The target is the urease accessory protein UreE from Bacilli.

Target sequence: MIVKEIIGNINSYPAAENKTQDWVSIENEALAKRVHHLNTAKNGEISVRLSPGKHLHVGDILAETDDTLVIVDVLPEDVLVIKPTSIHEMGVIAHELGNRHLPAQFIDDTMVVQYDYLIEHLLGHKEVSFERKQIKMPHPFRHIGHSHDH

Starting minibinder sequence: QRLSDLDQPLFQRVIRRLGPAAAGVRTDEELFIAIIDVLLAILREWGRENGDASVAARRAYDEKLRAIYKYLDANADLARRLAAEELRKQQQ

Predicted structure:
């Protein structure tokens, strides 16, 4: 099966109520790619070939049959979830980690970075509330060949 | 952790960078930050030089840096002395 266009997203797709969800997990960094070769549990092999400038998002519907929806998911990543207790504390921490070139994502009241034991120790020294977790990130932390080049 | 158990070339690489990085450091907090910054820089540099390294090679390097970190953290006074001595040697 060849997919050239995304049908929709599971978060706003009424037909989902009556269909089995066939989730296909990929590396988060792969979301940025236009071309994918995926093996599904219920719908066989899918080749995705998006238009230039297009990419996948979590929850994107790749295919719909009478019985199923094929939906994009991501693998969980090892991260530090930083939980500042004020706008001031968030500003200080974001500035300091930004000076160290750490890509970050901001989710609700938290700042999320990839796990690194030196950063974990630094956060402990600053007495900022944080938690190490395995979570599925909505976006990749970096593009291919970016800040963790080697 | 004993000094003799550390990867000596890597330890010297750390100390060479720590000399300048710890110049003017007055507190243990400032020393910790300097050590962390030096180790992050070395890890980033290694990543650039070894982009095709295996998972095992990356883990082995990380374990060596972690051992050095633990040693310097446990021996702050010695870390200060080594950094100061190294800075003097570099200014000769």

Every structure and binding outcome here comes from computation rather than experiment.

Q: Assume L40->K is introduced in the binder's second helix. Is binding to the target predicted to drop?

A: Yes, it is predicted to drop. Neither this variant nor the starting design can be placed reliably on UreE, so contacts cannot explain the result. One possibility is that a charged lysine fits poorly where a hydrophobic leucine sat. The starting design remains the parent sequence, the best so far and the basis for the next variant.

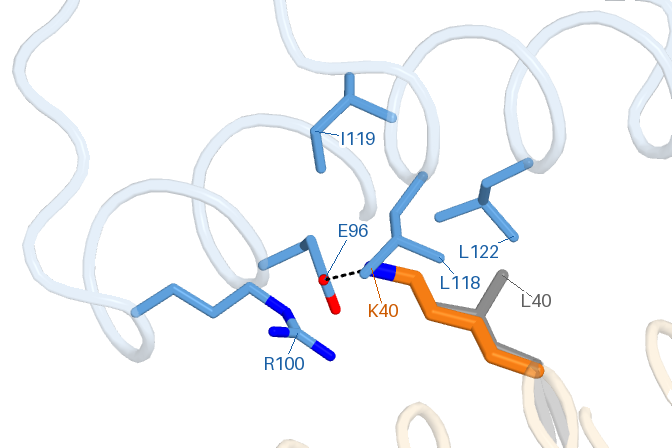
L40->K with the old binder laid onto the new pose, showing the old side chain in gray, the new one in orange, and target E96, R100, L118, I119 and L122 in blue. Here and below, any dashes link polar atoms that lie close in one sampled model; the text follows the consensus of the predictions, so the two can differ.

Q: After R66->V in the third helix, is the binder expected to bind more or less avidly?

A: More avidly, it seems. The binder now settles into a defined position, with V66 against target Y117. A compact hydrophobic side chain probably suits that aromatic ring better than a long, charged arginine does. V66 joins the parent sequence.

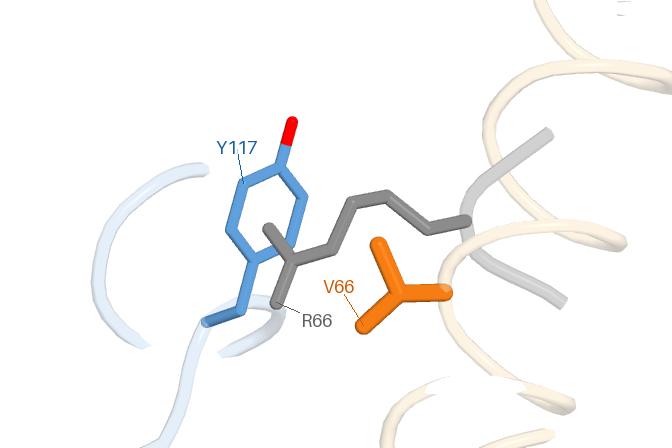
R66->V beside target Y117.

Q: Where does the K70->P variant, altered in the third helix, land relative to the parent sequence?

A: Far below it in predicted binding. Binder K70 lies against target Y117, probably through the hydrocarbon part of its side chain, and with proline the model finds no dependable placement. Proline removes that long side chain and lacks a backbone amide hydrogen, so it may also distort the helix.

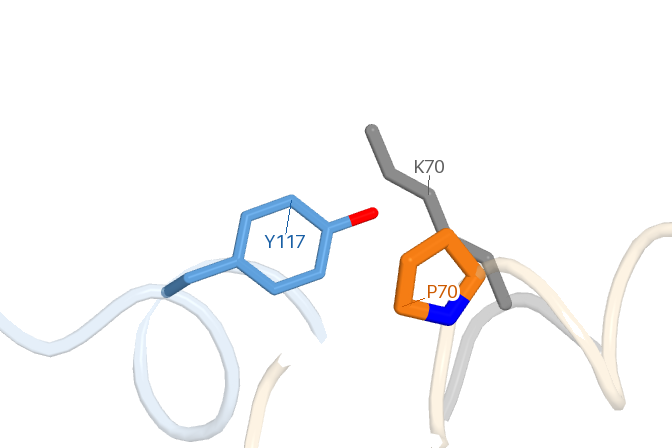
K70->P beside target Y117.

Q: Is K70->G, at the same position, an upgrade?

A: No, it is a predicted downgrade. Glycine has no side chain to replace lysine against target Y117, and the binder's position becomes uncertain. Its flexible backbone may loosen the helix as well.

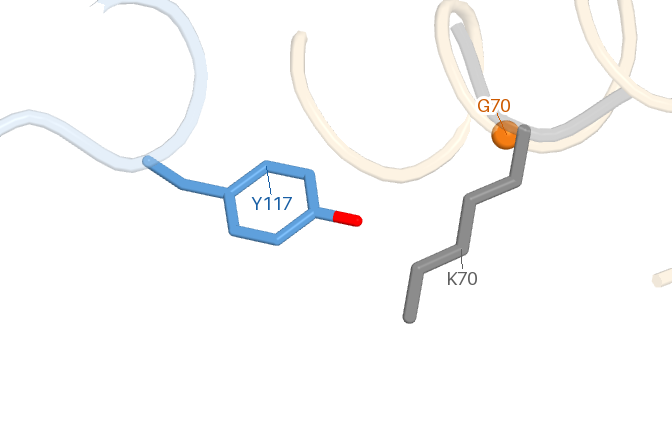
K70->G with target Y117.

Q: How would you classify the effect of P9->G, in the first helix, on binding: increased, decreased or unchanged?

A: Essentially unchanged, by the prediction. Neither proline nor glycine keeps a consistent contact with UreE here, which probably explains why the substitution matters so little. The parent sequence keeps P9.

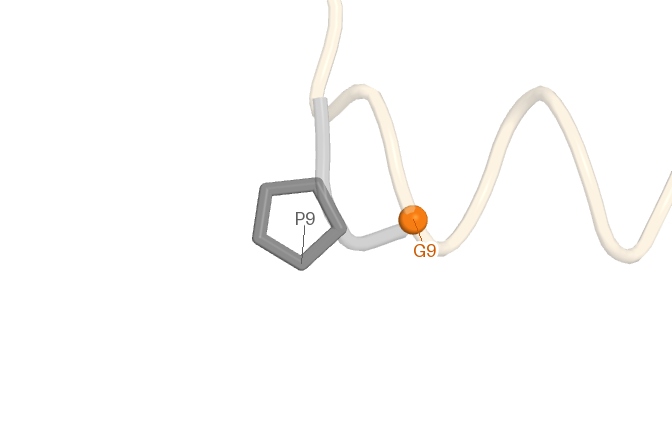
P9->G, with no target residue close enough to be drawn.

Q: Assume V66->Y is introduced in the third helix. Is binding predicted to drop?

A: Yes, it is predicted to drop sharply. Valine rests against target Y117, whereas the tyrosine variant has no well-defined bound arrangement. Two aromatic rings can pair favorably, but there may be too little room here. Valine outperforms both arginine and tyrosine, which suggests that this position needs something compact.

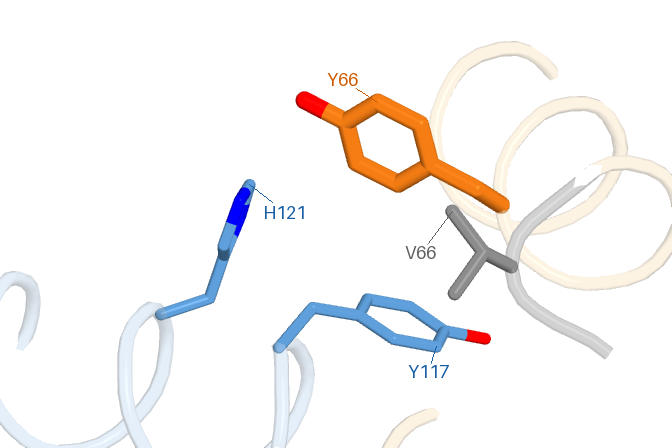
V66->Y near target Y117 and H121.

Q: After K70->N in the third helix, does the modelled binder hold on more or less avidly?

A: Much less avidly, it seems. The complex becomes uncertain, leaving no dependable counterpart to lysine's contact with target Y117. Asparagine is short and polar and, like proline and glycine, favors helices less than lysine does. Lost packing and a less stable helix could account for all three results, though the contacts do not explain why glycine costs the least.

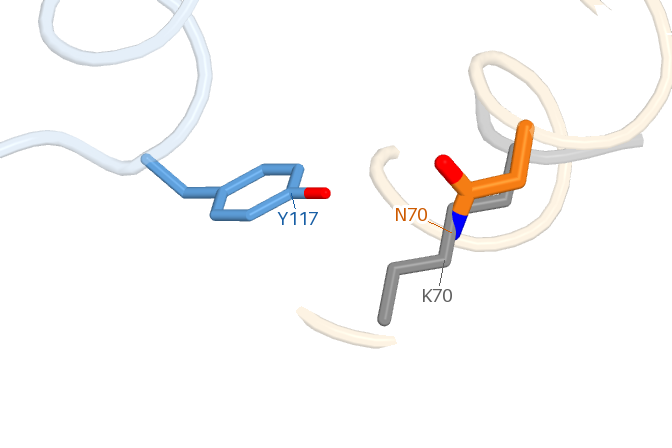
K70->N next to target Y117.

Q: Where does E29->W, in the second helix, land relative to the parent sequence?

A: Far below it in the predictions. Binder E29 forms a hydrogen bond with target H125, while the tryptophan variant cannot be positioned with confidence. Tryptophan cannot accept a hydrogen bond as a carboxylate does, and its large ring may be hard to accommodate.

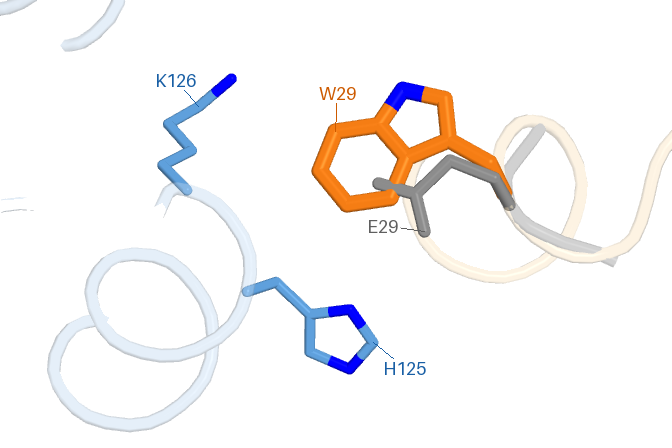
E29->W with the variant laid onto the earlier design's pose, near target H125 and K126.

Q: Is Y69->M, in the third helix, an upgrade?

A: No, it is computed to be a downgrade. Binder Y69 nestles against target Y117 and L118, and with methionine no reliable arrangement emerges. Methionine is hydrophobic, but its thin, flexible chain is probably a poor replacement for a broad ring that spans neighboring target residues.

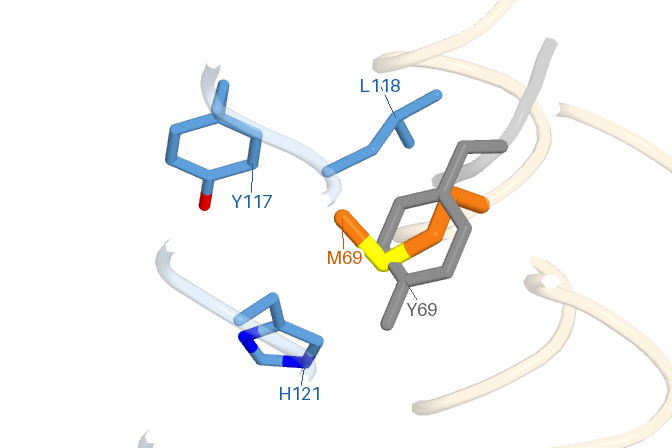
Y69->M among target Y117, L118 and H121.

Q: Would you classify binding after F32->L, in the second helix, as increased, decreased or unchanged?

A: About unchanged in the model. Binder F32 leans on target L122 and H125, whereas leucine only grazes H125. Giving up that contact costs little, so the aromatic ring appears dispensable. With nothing gained, F32 stays.

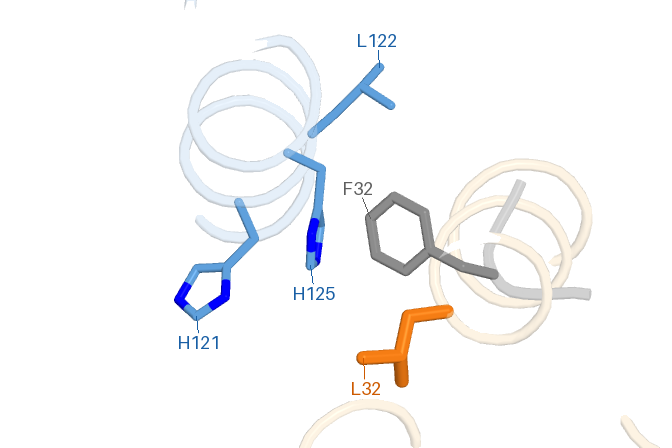
F32->L near target H121, L122 and H125.

Q: Suppose D73->E is introduced in the third helix. Is binding predicted to drop?

A: No, it is predicted to rise. Binder D73 has no lasting contact with UreE, while glutamate, with the same charge and one more methylene group, just reaches target H121 and H125. Binder Y69 also gains a hydrogen bond to target H125. Because glutamate's own contact is so light, the benefit may come partly through this neighbor. E73 is carried forward with V66.

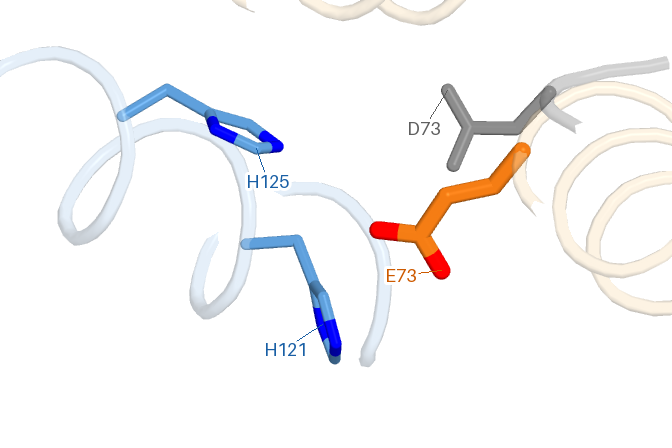
D73->E near target H121 and H125.

Q: After R58->K in the third helix, does the binder bind more or less avidly?

A: Apparently neither; predicted binding looks about the same. Binder R58 lies against target H146, which lysine only brushes. The positive charge is preserved, and the closer contact seems to contribute little. The parent sequence keeps R58.

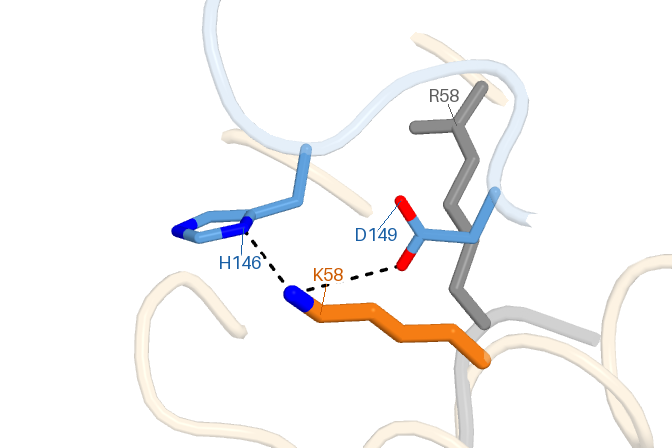
R58->K near target H146 and D149.

Q: Where does L43->R, in the second helix, land relative to the parent sequence?

A: Above it in predicted binding. Leucine makes no consistent contact here, but the longer, positively charged arginine forms a salt bridge with target D116. Elsewhere, binder R44 gains a hydrogen bond to the backbone of target R100, and binder D62 no longer sits close to the like charge of target D116. Added attraction and reduced repulsion probably both help, though their shares cannot be separated. R43 joins V66 and E73 in the parent sequence.

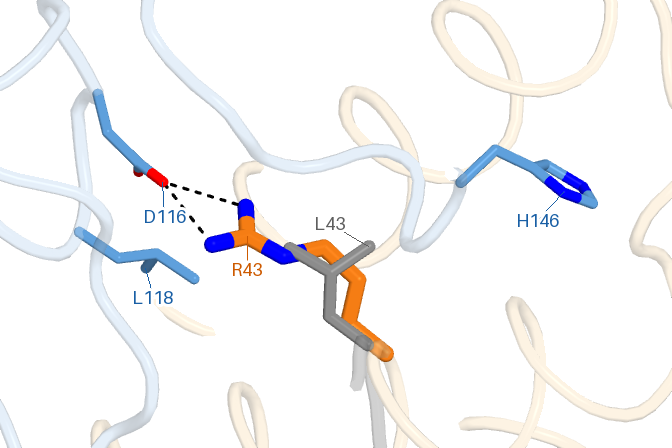
L43->R with target D116, L118 and H146.

Q: Is R43->Y, at that same position, an upgrade?

A: No, the prediction makes it a downgrade. Tyrosine finds no regular partner on UreE, the salt bridge disappears, and binder D62 is again close to target D116. Both leucine and tyrosine trail arginine, suggesting that positive charge matters more here than bulk. R43 stays.

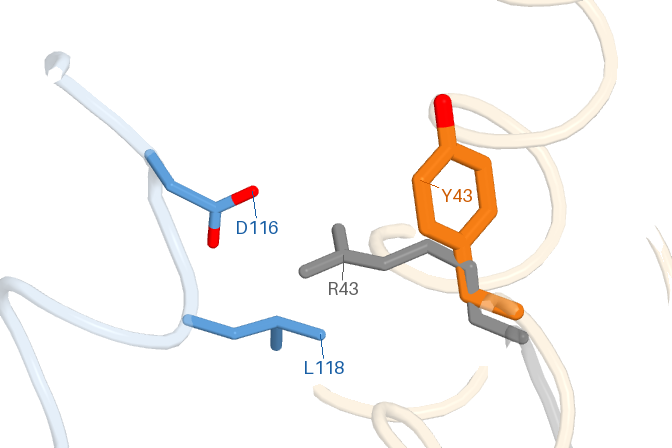
R43->Y with target D116 and L118.

Q: How would you classify the effect of I36->M, in the second helix, on binding: increased, decreased or unchanged?

A: Decreased, according to the model. Binder I36 fits against target L118, H121 and L122. Methionine keeps the latter two but trades L118 for target H125. The branched, less flexible isoleucine may fill this largely hydrophobic patch better, so contact with a histidine is probably a poor exchange.

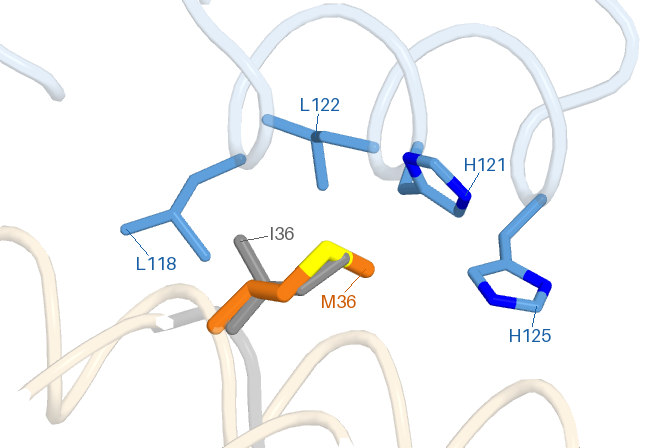
I36->M among target L118, H121, L122 and H125.

Q: Assume R48->A is introduced in the second helix. Is binding predicted to drop?

A: No, it is predicted to stay roughly level. Neither side chain engages UreE consistently, and alanine suits a helix well, so little is likely to be disturbed. The substitution is not carried forward.

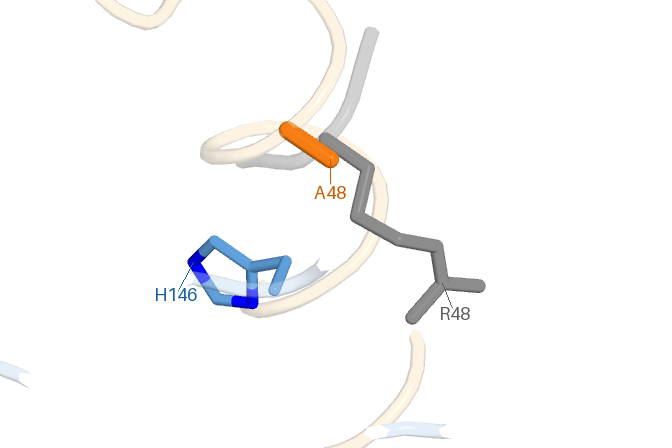
R48->A with target H146.

The best design in this series combines L43->R, R66->V and D73->E. It ranks far above the starting design in predicted binding, and its interface is modelled with confidence.

Final sequence: QRLSDLDQPLFQRVIRRLGPAAAGVRTDEELFIAIIDVLLAIRREWGRENGDASVAARRAYDEKLVAIYKYLEANADLARRLAAEELRKQQQ

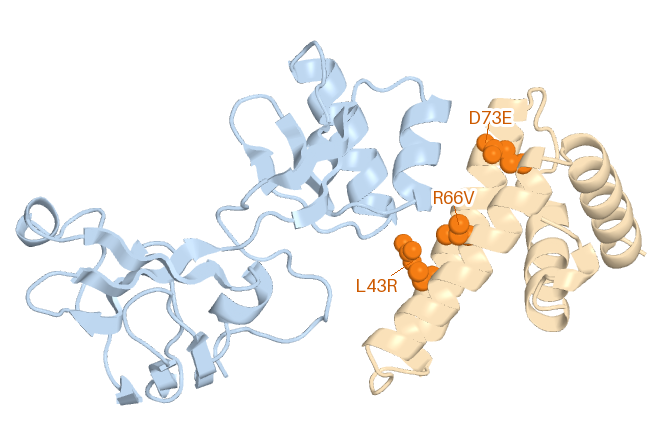
The whole final complex, with the target in pale blue, the binder in pale orange, and the side chains that differ from the start as orange spheres.

The predictions favor a binder whose second and third helices cover the UreE helix bearing Y117, L118, I119, H121, L122 and H125. On the binder's second helix, hydrophobic I33, I36, L39 and L40 supply much of the packing. Isoleucine is preferred to methionine at 36, and leucine to lysine at 40, while nearby position 32 accepts phenylalanine or leucine. On the third helix, the favored group around target Y117 is a compact valine at 66, an aromatic tyrosine at 69 and a long, helix-friendly lysine at 70. Glutamate does better than aspartate at 73, perhaps indirectly.

Around this core, the models favor complementary polar groups: glutamate at binder position 29 beside target H125, and arginine at 43 facing target D116. Binder D37 forms a salt bridge with target R100, while binder R44 hydrogen-bonds to that residue's backbone and rests against target H101. The roles of binder I33, D37, L39 and R44 are inferred from the modelled structure alone, since no variant changes them.

The predictions argue against bulky side chains at binder position 66, tryptophan at 29, and proline, glycine or asparagine at 70. They also discourage trading the ring at 69 for a flexible chain, or giving up the positive charge opposite target D116.